The target was the restriction system protein Mrr-like N-terminal domain-containing protein from Rhodobacterales.

Target sequence: MIYREDQIRIEALIELSNSKSGTLTTTQLIELLEDRLAPNGKDAKIVDGRSDTYFSQKVRNLVSHRDQGLGLANQGLAIYNSEDESWTITEKGRNSIST

Starting antibody Fv, numbered sequentially along each chain: VH: QVQLQQSGPGLVKPSGTLSLTCAVSGASIFDSDDLSWVRQSPGRGLEWIGGIYDLEVTVYSPSLKSRVTMSVDQPKNQFSLHLTSVTAADTAVYYCARGSVLGDYWGQGTLVTVSS VL: DIQLTQSPSSLSVSVGDRVTITCRASQAITYYFAWYQQKPGKAPKLLLYAVSILASGVPSRFSGSGSGTDFTLTISSLQPEDFATYYCQHSDDEIFFGGGTKVEIK

The predicted pose of the binder on its target:
């Protein structure tokens, strides 16, 4: 299955909500998502000239797309800290996906 | 700031090929957005035609798969739709779309009429 | 293939009414589920995604719920700008739309 960015955004928000601190670095988020979603096919391939897979690159793209459209920051669902390279879920983000 | 501008003929003869192009401004299509085409007709409602993921993985609606192709022109920051062997049933408003959910950004819509 | 059946196909309602639109999937689907609003001559506009998350700028009178096969869009107090056609959508490897529900002034 190829994961689209919109799907990965939802899954990232779920991981942030499930974390005890509500904060995950991008690297921690990638690891958790790869463990749970088990990407395969093209998503598991290394991007030419890089260390990321196509899947992990799409997780990193959540950062560059955070402030427009349905980006997590633009929606007020999570805040990115560039010094720590981490995401922190907001109260709005937790409430959006509560069970 | 991101805008999608559609171009292409609004009239196509039966058995011909429908060809549309969507030009993206305000962002690069290299930013790994999903690109898609959707159409809408009075009798059929909204219908997803297909999408391009990661600029090279195409997925087409099964009902159209034998007649549809999509492509990306990275230097022009454009993507295109081709639908072959058209009939009156293909008369619809065609939309291009870009974004992390289908419909973050939409083109203006192009009415394509299939008529002799 | 997944079929999405919306009901009702149309509603006649008044400003201030509570509006409920349902979407039923032919088999259990995931939470990659969205609602769109469309006005005549315009492209569809995303209202909700992931079942219940409001898109940017969408008023809080819109809400979504559901799981499995049954999903609901609710407008708590209809406003004049809410007269439109509403579509449900499920996305997976493919994208499926419901047939639409037209909300009209009574």
């Amino acid at each position: 299955m190829i994961y689209r960015e919109d799907q990965i955004r939802i899954e990232a928000l779920i991981e942030l909500s499930n974390s005890k601190s509500g904060t995950l670095t991008t690297t921690q988020l990638i690891e958790l998502l790869e463990d749970r979603l088990a990407p395969n096919g093209k998503d598991a391939k290394i991007v030419d000239g890089r260390s990321d897979t196509y899947f992990s690159q799409k997780v990193r793209n959540l950062v560059s797309h955070r402030d427009q459209g349905l980006g997590l920051a633009n929606q007020g669902l999570a805040i990115y800290n560039s010094e720590d390279e981490s995401w922190t879920i907001t109260e709005k983000g937790r409430n959006s996906i509560s069970t | 700031q991101v805008q999608l501008q559609q171009s292409g003929p609004g009239l196509v003869k039966p058995s011909g090929t429908l060809s549309l192009t969507c030009a993206v401004s305000g962002a690069s299509i290299f930013d790994s957005d999903d690109l898609s085409w959707v159409r809408q007709s009075p009798g059929r409602g909204l219908e997803w035609i297909g999408g391009i993921y990661d600029l090279e993985v195409t997925v087409y609606s099964p009902s159209l798969k034998s007649r549809v192709t999509m492509s990306v022109d990275q230097p022009k920051n454009q993507f295109s739709l081709h639908l072959t062997s058209v009939t009156a049933a293909d008369t619809a408003v065609y939309y291009c779309a870009r974004g992390s959910v289908l419909g973050d950004y939409w083109g203006q819509g192009t009415l394509v009429t299939v008529s002799s | 293939d997944i079929q999405l059946t919306q009901s009702p196909s149309s509603l006649s309602v008044s400003v201030g009414d509570r509006v409920t639109i349902t979407c039923r999937a032919s088999q259990a689907i995931t939470y990659y589920f969205a609602w769109y609003q469309q006005k005549p001559g315009k492209a569809p506009k995303l209202l909700l995604y992931a079942v219940s998350i409001l898109a940017s700028g969408v008023p809080s009178r819109f809400s979504g719920s559901g799981s499995g096969t049954d999903f609901t869009l609710t407008i708590s107090s209809l406003q004049p700008e809410d007269f439109a056609t509403y579509y449900c959508q499920h996305s997976d490897d493919e994208i499926f739309f419901g047939g639409g529900t037209k909300v009209e002034i009574k």

Every structure and outcome here was computed by a model, and none was measured in a lab.

## Trial 1: Heavy-chain 57 and 100

The heavy chain received leucine in place of Val57, which rested against target Lys42, and glutamine in place of Ser100, which hydrogen-bonded to target Arg9. The pair was predicted to impair binding severely. Leu57 found no lasting partner and Gln100 lay against target Arg4, so either lost contact could have mattered.

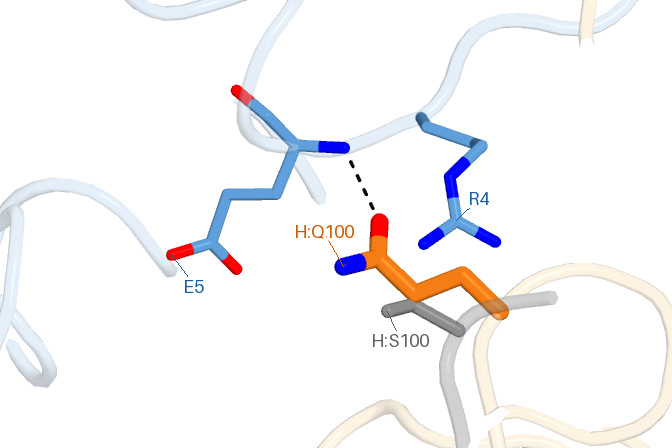
Heavy-chain glutamine in place of Ser100 near target Arg4 and Glu5, with the old binder overlaid on the new pose (old side chain gray, new orange, target blue). Only one of the repeated predictions is pictured each time, with dashes for its possible hydrogen bonds; the text goes by what most predictions agree on, which may be fewer bonds.

## Trial 2: Heavy-chain 32, light-chain 55

Tyrosine went in place of heavy-chain Ser32, which grazed target Asn61, and glutamine in place of light-chain Ala55, which grazed target Leu70 and Gln75. Predicted affinity hardly moved, and the starting design remained the baseline. Gln55 hydrogen-bonded to target Gln75 while light-chain Tyr49 stopped doing so, probably an even exchange.

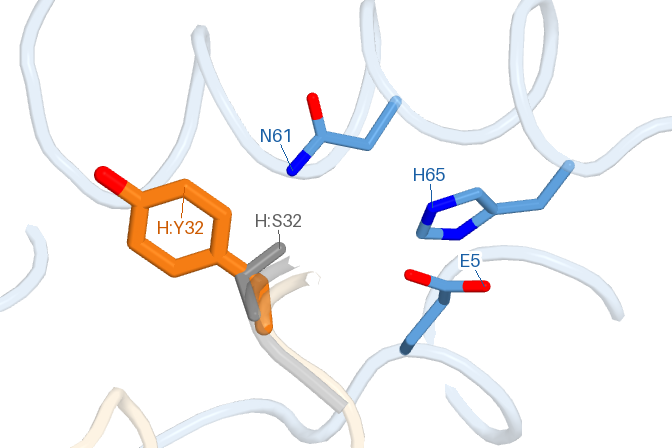
Heavy-chain tyrosine in place of Ser32, with target Glu5, Asn61 and His65.

## Trial 3: Heavy-chain 54 and 105

Heavy-chain Asp54 formed a salt bridge with target Lys58 but sat near the like-charged target Asp43, and heavy-chain Tyr105 brushed target Gln68 and Gly69. Asparagine in place of Asp54 and aspartate in place of Tyr105 were predicted to be tolerated, without gain. Asn54 still leaned on Lys58, and shedding attraction and repulsion together may have balanced out.

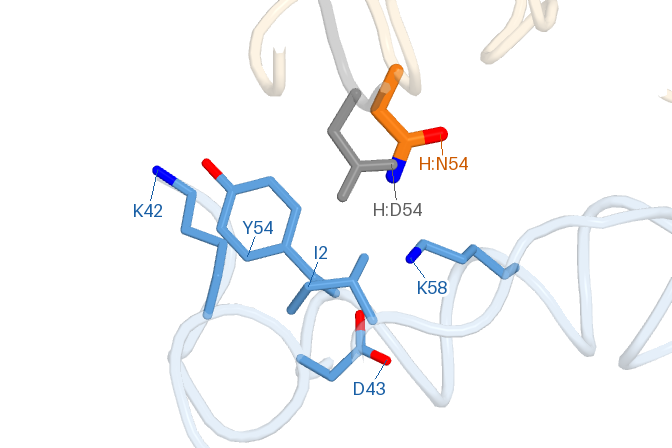
Heavy-chain asparagine in place of Asp54, near target Asp43 and Lys58.

## Trial 4: Heavy-chain 100 and 101

In heavy-chain CDR-H3, aspartate went in place of Ser100, the partner of target Arg9, and proline in place of Val101, which lay against target Asp6. This variant was far less likely to bind, by the model. It could not be placed reliably, so contacts offered no explanation.

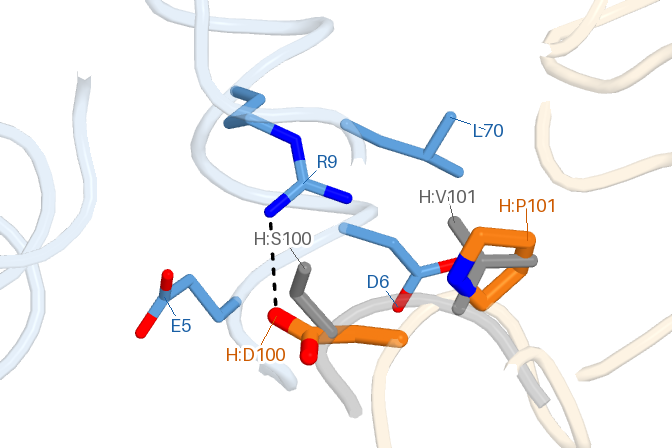
Heavy-chain aspartate in place of Ser100 and proline in place of Val101, near target Asp6 and Arg9.

## Trial 5: Heavy-chain 53 and 57

Next came phenylalanine in place of heavy-chain Tyr53, which pressed against target Arg4, and histidine in place of heavy-chain Val57, beside target Lys42. Affinity was expected to stay level. Phe53 kept the Arg4 contact, suggesting the hydroxyl was dispensable, while His57 settled against target Ile2.

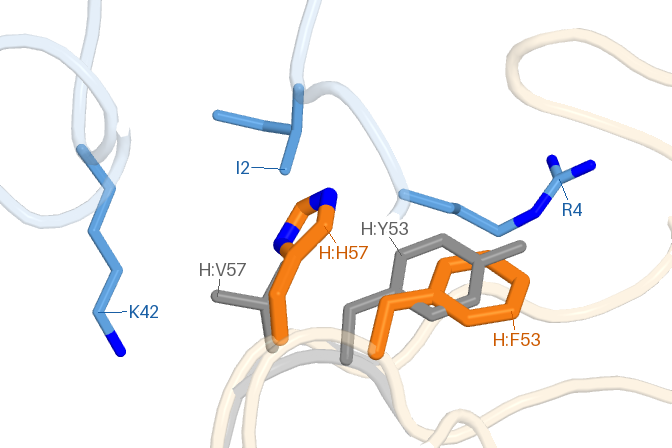
Heavy-chain phenylalanine in place of Tyr53 and histidine in place of Val57, with target Ile2, Arg4 and Lys42.

## Trial 6: Heavy-chain 31 and 32

The heavy chain took arginine in place of Asp31 and asparagine in place of Ser32. Both old residues skimmed target Asn61, and Asp31 also skimmed target His65. The mutations were predicted to be highly damaging. No dependable pose emerged, leaving the cause unclear.

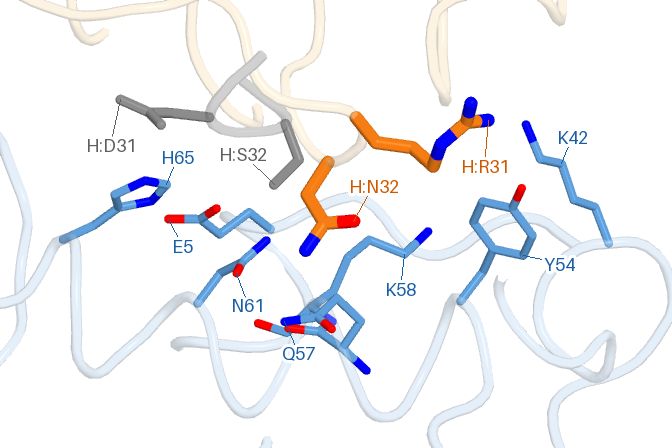
Heavy-chain arginine in place of Asp31 and asparagine in place of Ser32, overlaid on the earlier pose near target Asn61 and His65.

## Trial 7: Heavy-chain 100, light-chain 91

Lysine went in place of heavy-chain Ser100 and tyrosine in place of light-chain Ser91, serines that hydrogen-bonded to target Arg9 and Arg4, respectively. This was expected to reduce affinity. Lys100 met target Arg4 and Asp6, and Tyr91 met target Gln7, but the added bulk apparently did not make up for the serines' bonds.

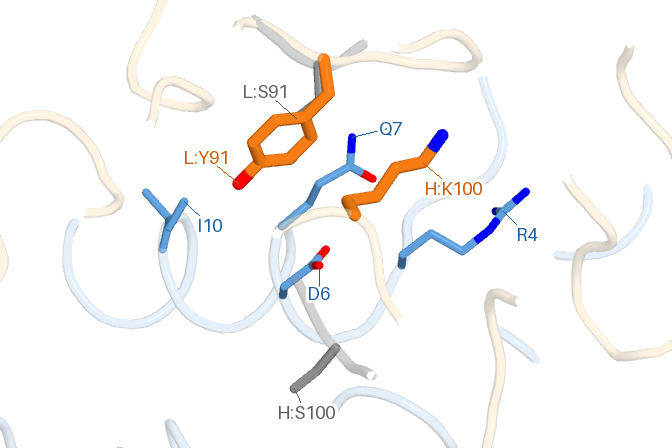
Heavy-chain lysine in place of Ser100 and light-chain tyrosine in place of Ser91, near target Arg4, Asp6 and Gln7, with the old binder overlaid.

## Trial 8: Heavy-chain 57, light-chain 32

Light-chain Tyr32 covered target Gln7, Ile10 and Glu11 and hydrogen-bonded to Glu11. Valine in place of Tyr32, with threonine in place of heavy-chain Val57 beside target Lys42, was predicted to diminish binding. Thr57 hydrogen-bonded to Lys42, but Val32 reached only Gln7, probably being too short to span this stretch of helix.

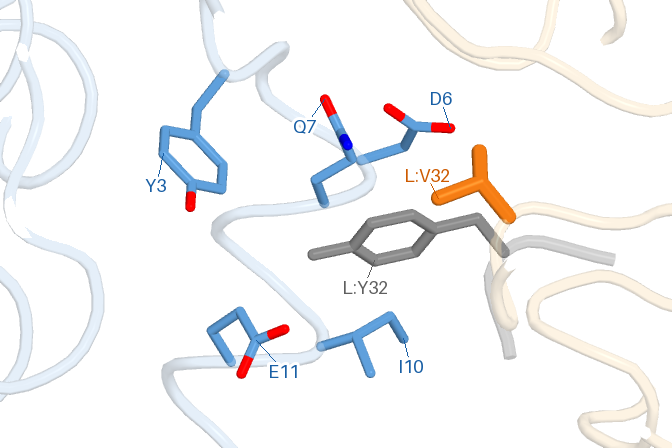
Light-chain valine in place of Tyr32, with target Gln7, Ile10 and Glu11.

## Trial 9: Heavy-chain 56, light-chain 92

Aspartate went in place of heavy-chain Glu56, salt-bridged to target Lys42, and threonine in place of light-chain Asp92, whose backbone hydrogen-bonded to target Arg4. The pair was predicted to improve binding and became the baseline.

Asp56 kept the salt bridge, and the Thr92 backbone bonded to target Gln7 as well as Arg4. Elsewhere in the light chain, Tyr31 traded target Glu11 for the backbone of target Ile97, Tyr32 reached target Met1, and the Leu54 backbone bonded to target Gln75. Removing a negative charge near an acidic helix may have helped, though neither mutation was tested alone.

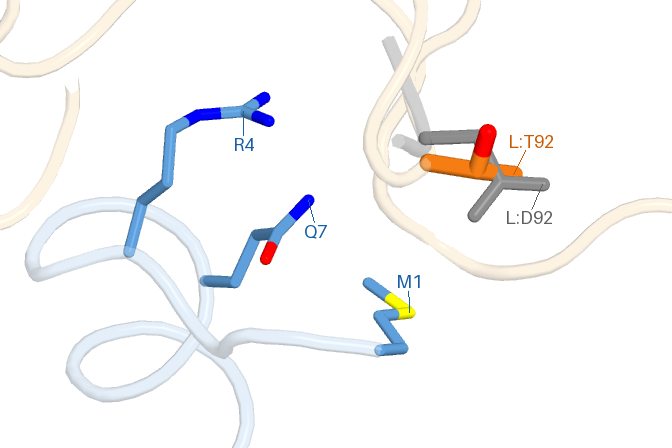
Light-chain threonine in place of Asp92, with target Met1, Arg4 and Gln7.

## Trial 10: Heavy-chain 34 and 53

Heavy-chain Asp34 and Tyr53 both lay against target Arg4, with Asp34 salt-bridged to it and close to target Asp6. With leucine in place of Asp34 and aspartate in place of Tyr53, the design was less likely to bind, by the model. Leu34 stayed on Arg4, whereas Asp53 left it and took over the bridge to target Lys58 from heavy-chain Asp54. Arg4 may have needed an aromatic neighbour.

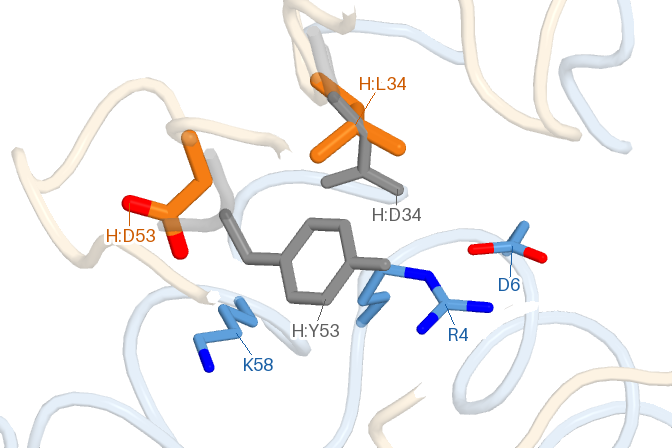
Heavy-chain leucine in place of Asp34 and aspartate in place of Tyr53, with target Arg4, Asp6 and Lys58.

## Trial 11: Heavy-chain 34, light-chain 52

This trial put asparagine in place of heavy-chain Asp34, the salt-bridge partner of target Arg4, and arginine in place of light-chain Ser52, which bonded to the backbone of target Ser96. Predicted binding was essentially unchanged. Asn34 still touched Arg4, and Arg52 bonded to the backbone of target Ser98 instead. The Asp34 charge therefore seemed optional.

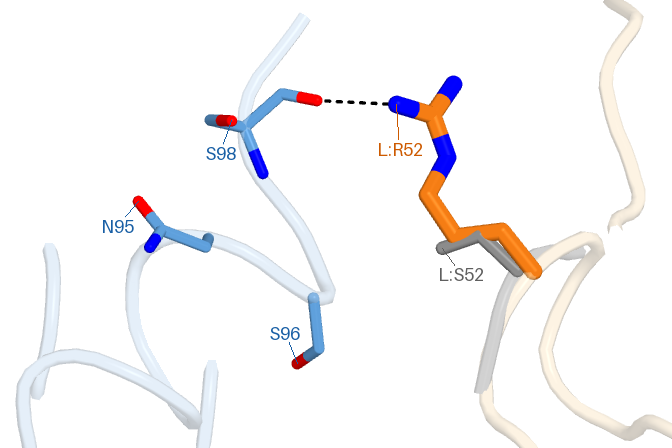
Light-chain arginine in place of Ser52, near target Ser96 and Ser98.

## Trial 12: Light-chain 32 and 95

The light chain received asparagine in place of Tyr32, which spanned target Met1, Gln7, Ile10 and Glu11, and glutamine in place of Ile95, which brushed target Arg4. They were expected to reduce affinity sharply. Gln95 remained marginal and Asn32 only grazed Gln7, while light-chain Tyr31 let go of target Ile14 and Ile97. Losing the broad ring was the likelier cause.

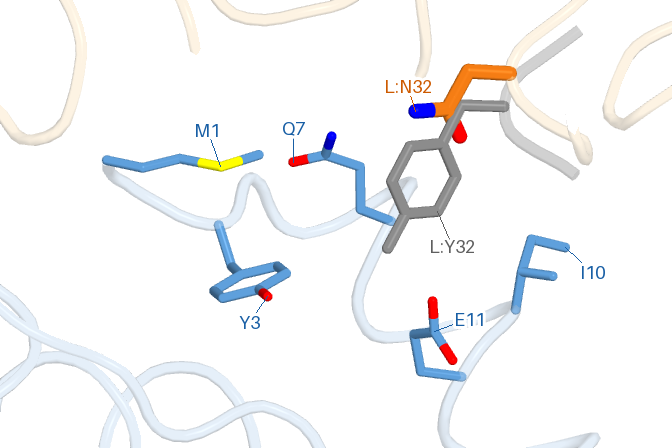
Light-chain asparagine in place of Tyr32, with target Met1, Gln7, Ile10 and Glu11.

## Trial 13: Heavy-chain 32, light-chain 49

Arginine went in place of heavy-chain Ser32, now without a regular partner, and lysine in place of light-chain Tyr49, a framework residue that covered target Leu70 and hydrogen-bonded to target Gln75. The combination was predicted to diminish binding greatly. Arg32 reached target Tyr54 and Gln57, and Lys49 bridged to target Asp6 but approached the positive target Arg9. That repulsion and the lost hydrophobic contact plausibly outweighed the gains.

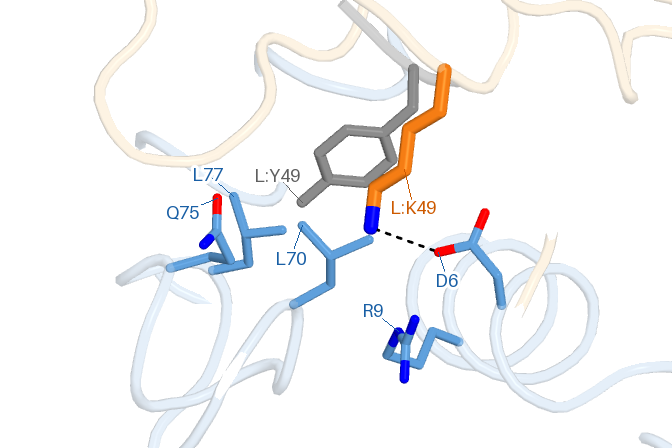
Light-chain lysine in place of Tyr49, with target Asp6, Arg9, Leu70 and Gln75.

## Trial 14: Heavy-chain 56, light-chain 54

Glutamate returned in place of heavy-chain Asp56, which bridged to target Lys42, and aspartate went in place of light-chain Leu54, whose backbone bonded to target Gln75. These mutations were predicted to be tolerated, with no advantage. Both interactions survived, hinting that the gain in trial 9 owed more to light-chain Thr92.

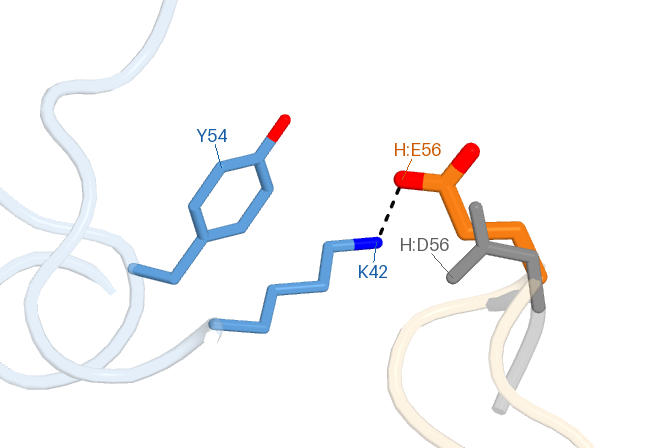
Heavy-chain glutamate in place of Asp56, with target Lys42 and Tyr54.

## Trial 15: Heavy-chain 57, light-chain 32

Isoleucine went in place of heavy-chain Val57, against target Lys42, and alanine in place of light-chain Tyr32, against target Met1, Gln7, Ile10 and Glu11. By the model, binding became much less likely. The pose was too uncertain to interpret, although the result fitted the other Tyr32 replacements.

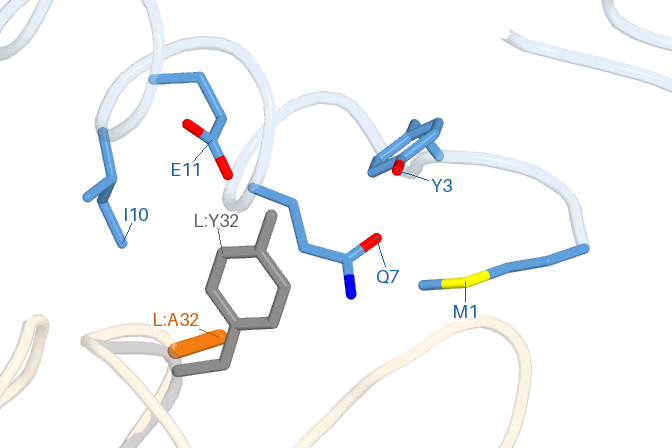
Light-chain alanine in place of Tyr32, with target Met1, Gln7, Ile10 and Glu11.

## Trial 16: Heavy-chain 55 and 102

Neither heavy-chain Leu55 nor Leu102 touched the target consistently. Proline in place of Leu55 and serine in place of Leu102 were predicted to boost binding, and this became the baseline.

Ser102 stayed clear, while Pro55 nestled against target Lys42 and Tyr54. Heavy-chain Val57 gained target Ile2, and heavy-chain Asp54 moved away from target Asp43, exchanging its salt bridge with target Lys58 for a backbone hydrogen bond. Proline may have stiffened CDR-H2 in a useful shape, though Ser102 could have contributed indirectly.

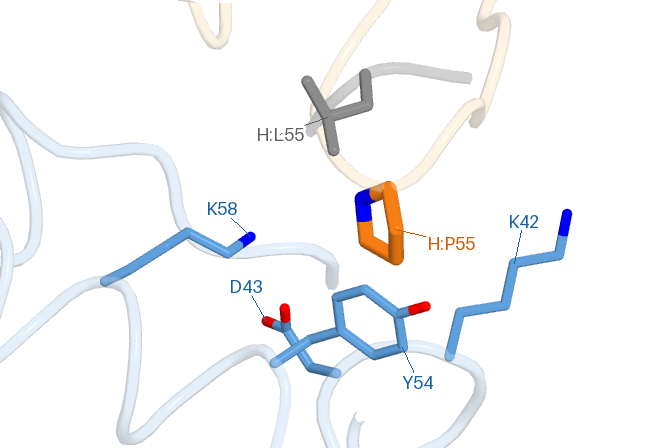
Heavy-chain proline in place of Leu55, near target Lys42 and Tyr54, with the old binder overlaid.

## Trial 17: Heavy-chain 99 and 101

The heavy chain took leucine in place of Gly99, which had no regular contact, and proline in place of Val101, which now only brushed target Asp6. The pair was predicted to impair binding badly. Pro101 met target Glu5 and His65, but heavy-chain Pro55 lost target Lys42 and Tyr54. A reshaped CDR-H3 may have shifted the whole antibody.

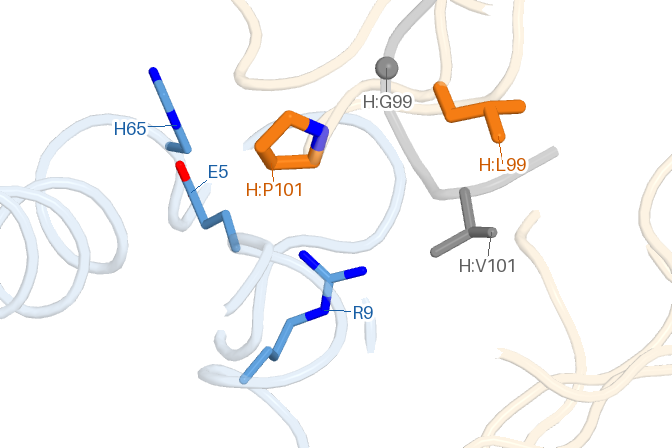
Heavy-chain leucine in place of Gly99 and proline in place of Val101, near target Glu5 and His65, with the old binder overlaid.

## Trial 18: Light-chain 55 and 92

The light chain received leucine in place of Ala55, which skimmed target Leu70 and Gln75, and aspartate in place of Thr92, whose backbone bonded to target Arg4 and Gln7. Affinity was expected to fall. Leu55 contacted Leu70, but Asp92 lost the Gln7 bond, and heavy-chain Asp33 released target Arg4 and Glu5. This again suggested, without isolating it, that threonine suited position 92.

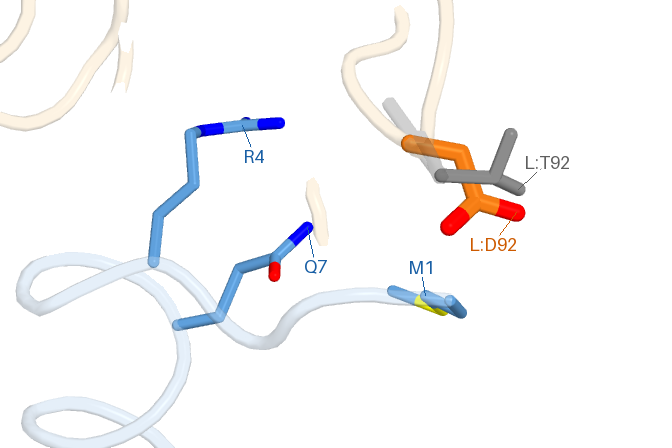
Light-chain aspartate in place of Thr92, with target Met1, Arg4 and Gln7.

## The resulting design

The best design came from trial 16 and carried heavy-chain Pro55, Asp56 and Ser102 with light-chain Thr92. It had a confidently modelled interface and was expected to enhance affinity greatly over the start.

Its sequence: VH: QVQLQQSGPGLVKPSGTLSLTCAVSGASIFDSDDLSWVRQSPGRGLEWIGGIYDPDVTVYSPSLKSRVTMSVDQPKNQFSLHLTSVTAADTAVYYCARGSVSGDYWGQGTLVTVSS VL: DIQLTQSPSSLSVSVGDRVTITCRASQAITYYFAWYQQKPGKAPKLLLYAVSILASGVPSRFSGSGSGTDFTLTISSLQPEDFATYYCQHSTDEIFFGGGTKVEIK

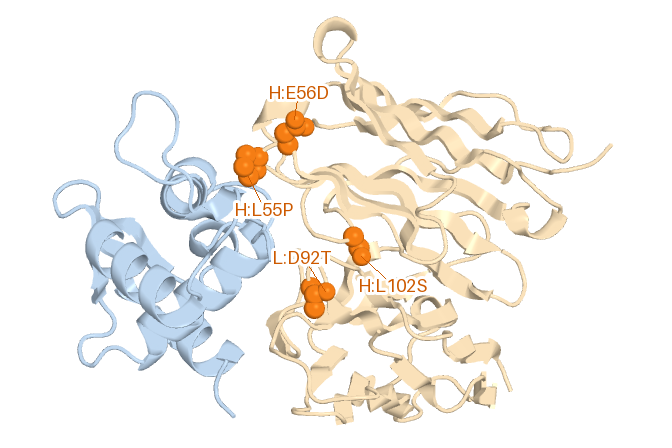
The final complex, with the target pale blue, the binder pale orange and the side chains that differ from the start as orange spheres.

The predictions favored aromatic rings at the core of the interface: light-chain Tyr31 and Tyr32 along the target helix from Gln7 to Ile14, light-chain Tyr49 over target Leu70, and tyrosine or phenylalanine at heavy-chain 53 against target Arg4. Around these, they favored uncharged threonine at light-chain 92 near target Arg4 and Gln7, and proline at heavy-chain 55 against target Lys42 and Tyr54, followed by either acidic residue at 56.

Since mutations came in pairs, the warnings were inferences too. The predictions argued against shrinking light-chain Tyr32, putting charges in place of light-chain Tyr49 or heavy-chain Tyr53, enlarging heavy-chain Ser100, and placing proline at heavy-chain 101. A new salt bridge did not appear to repay the loss of a well-seated ring.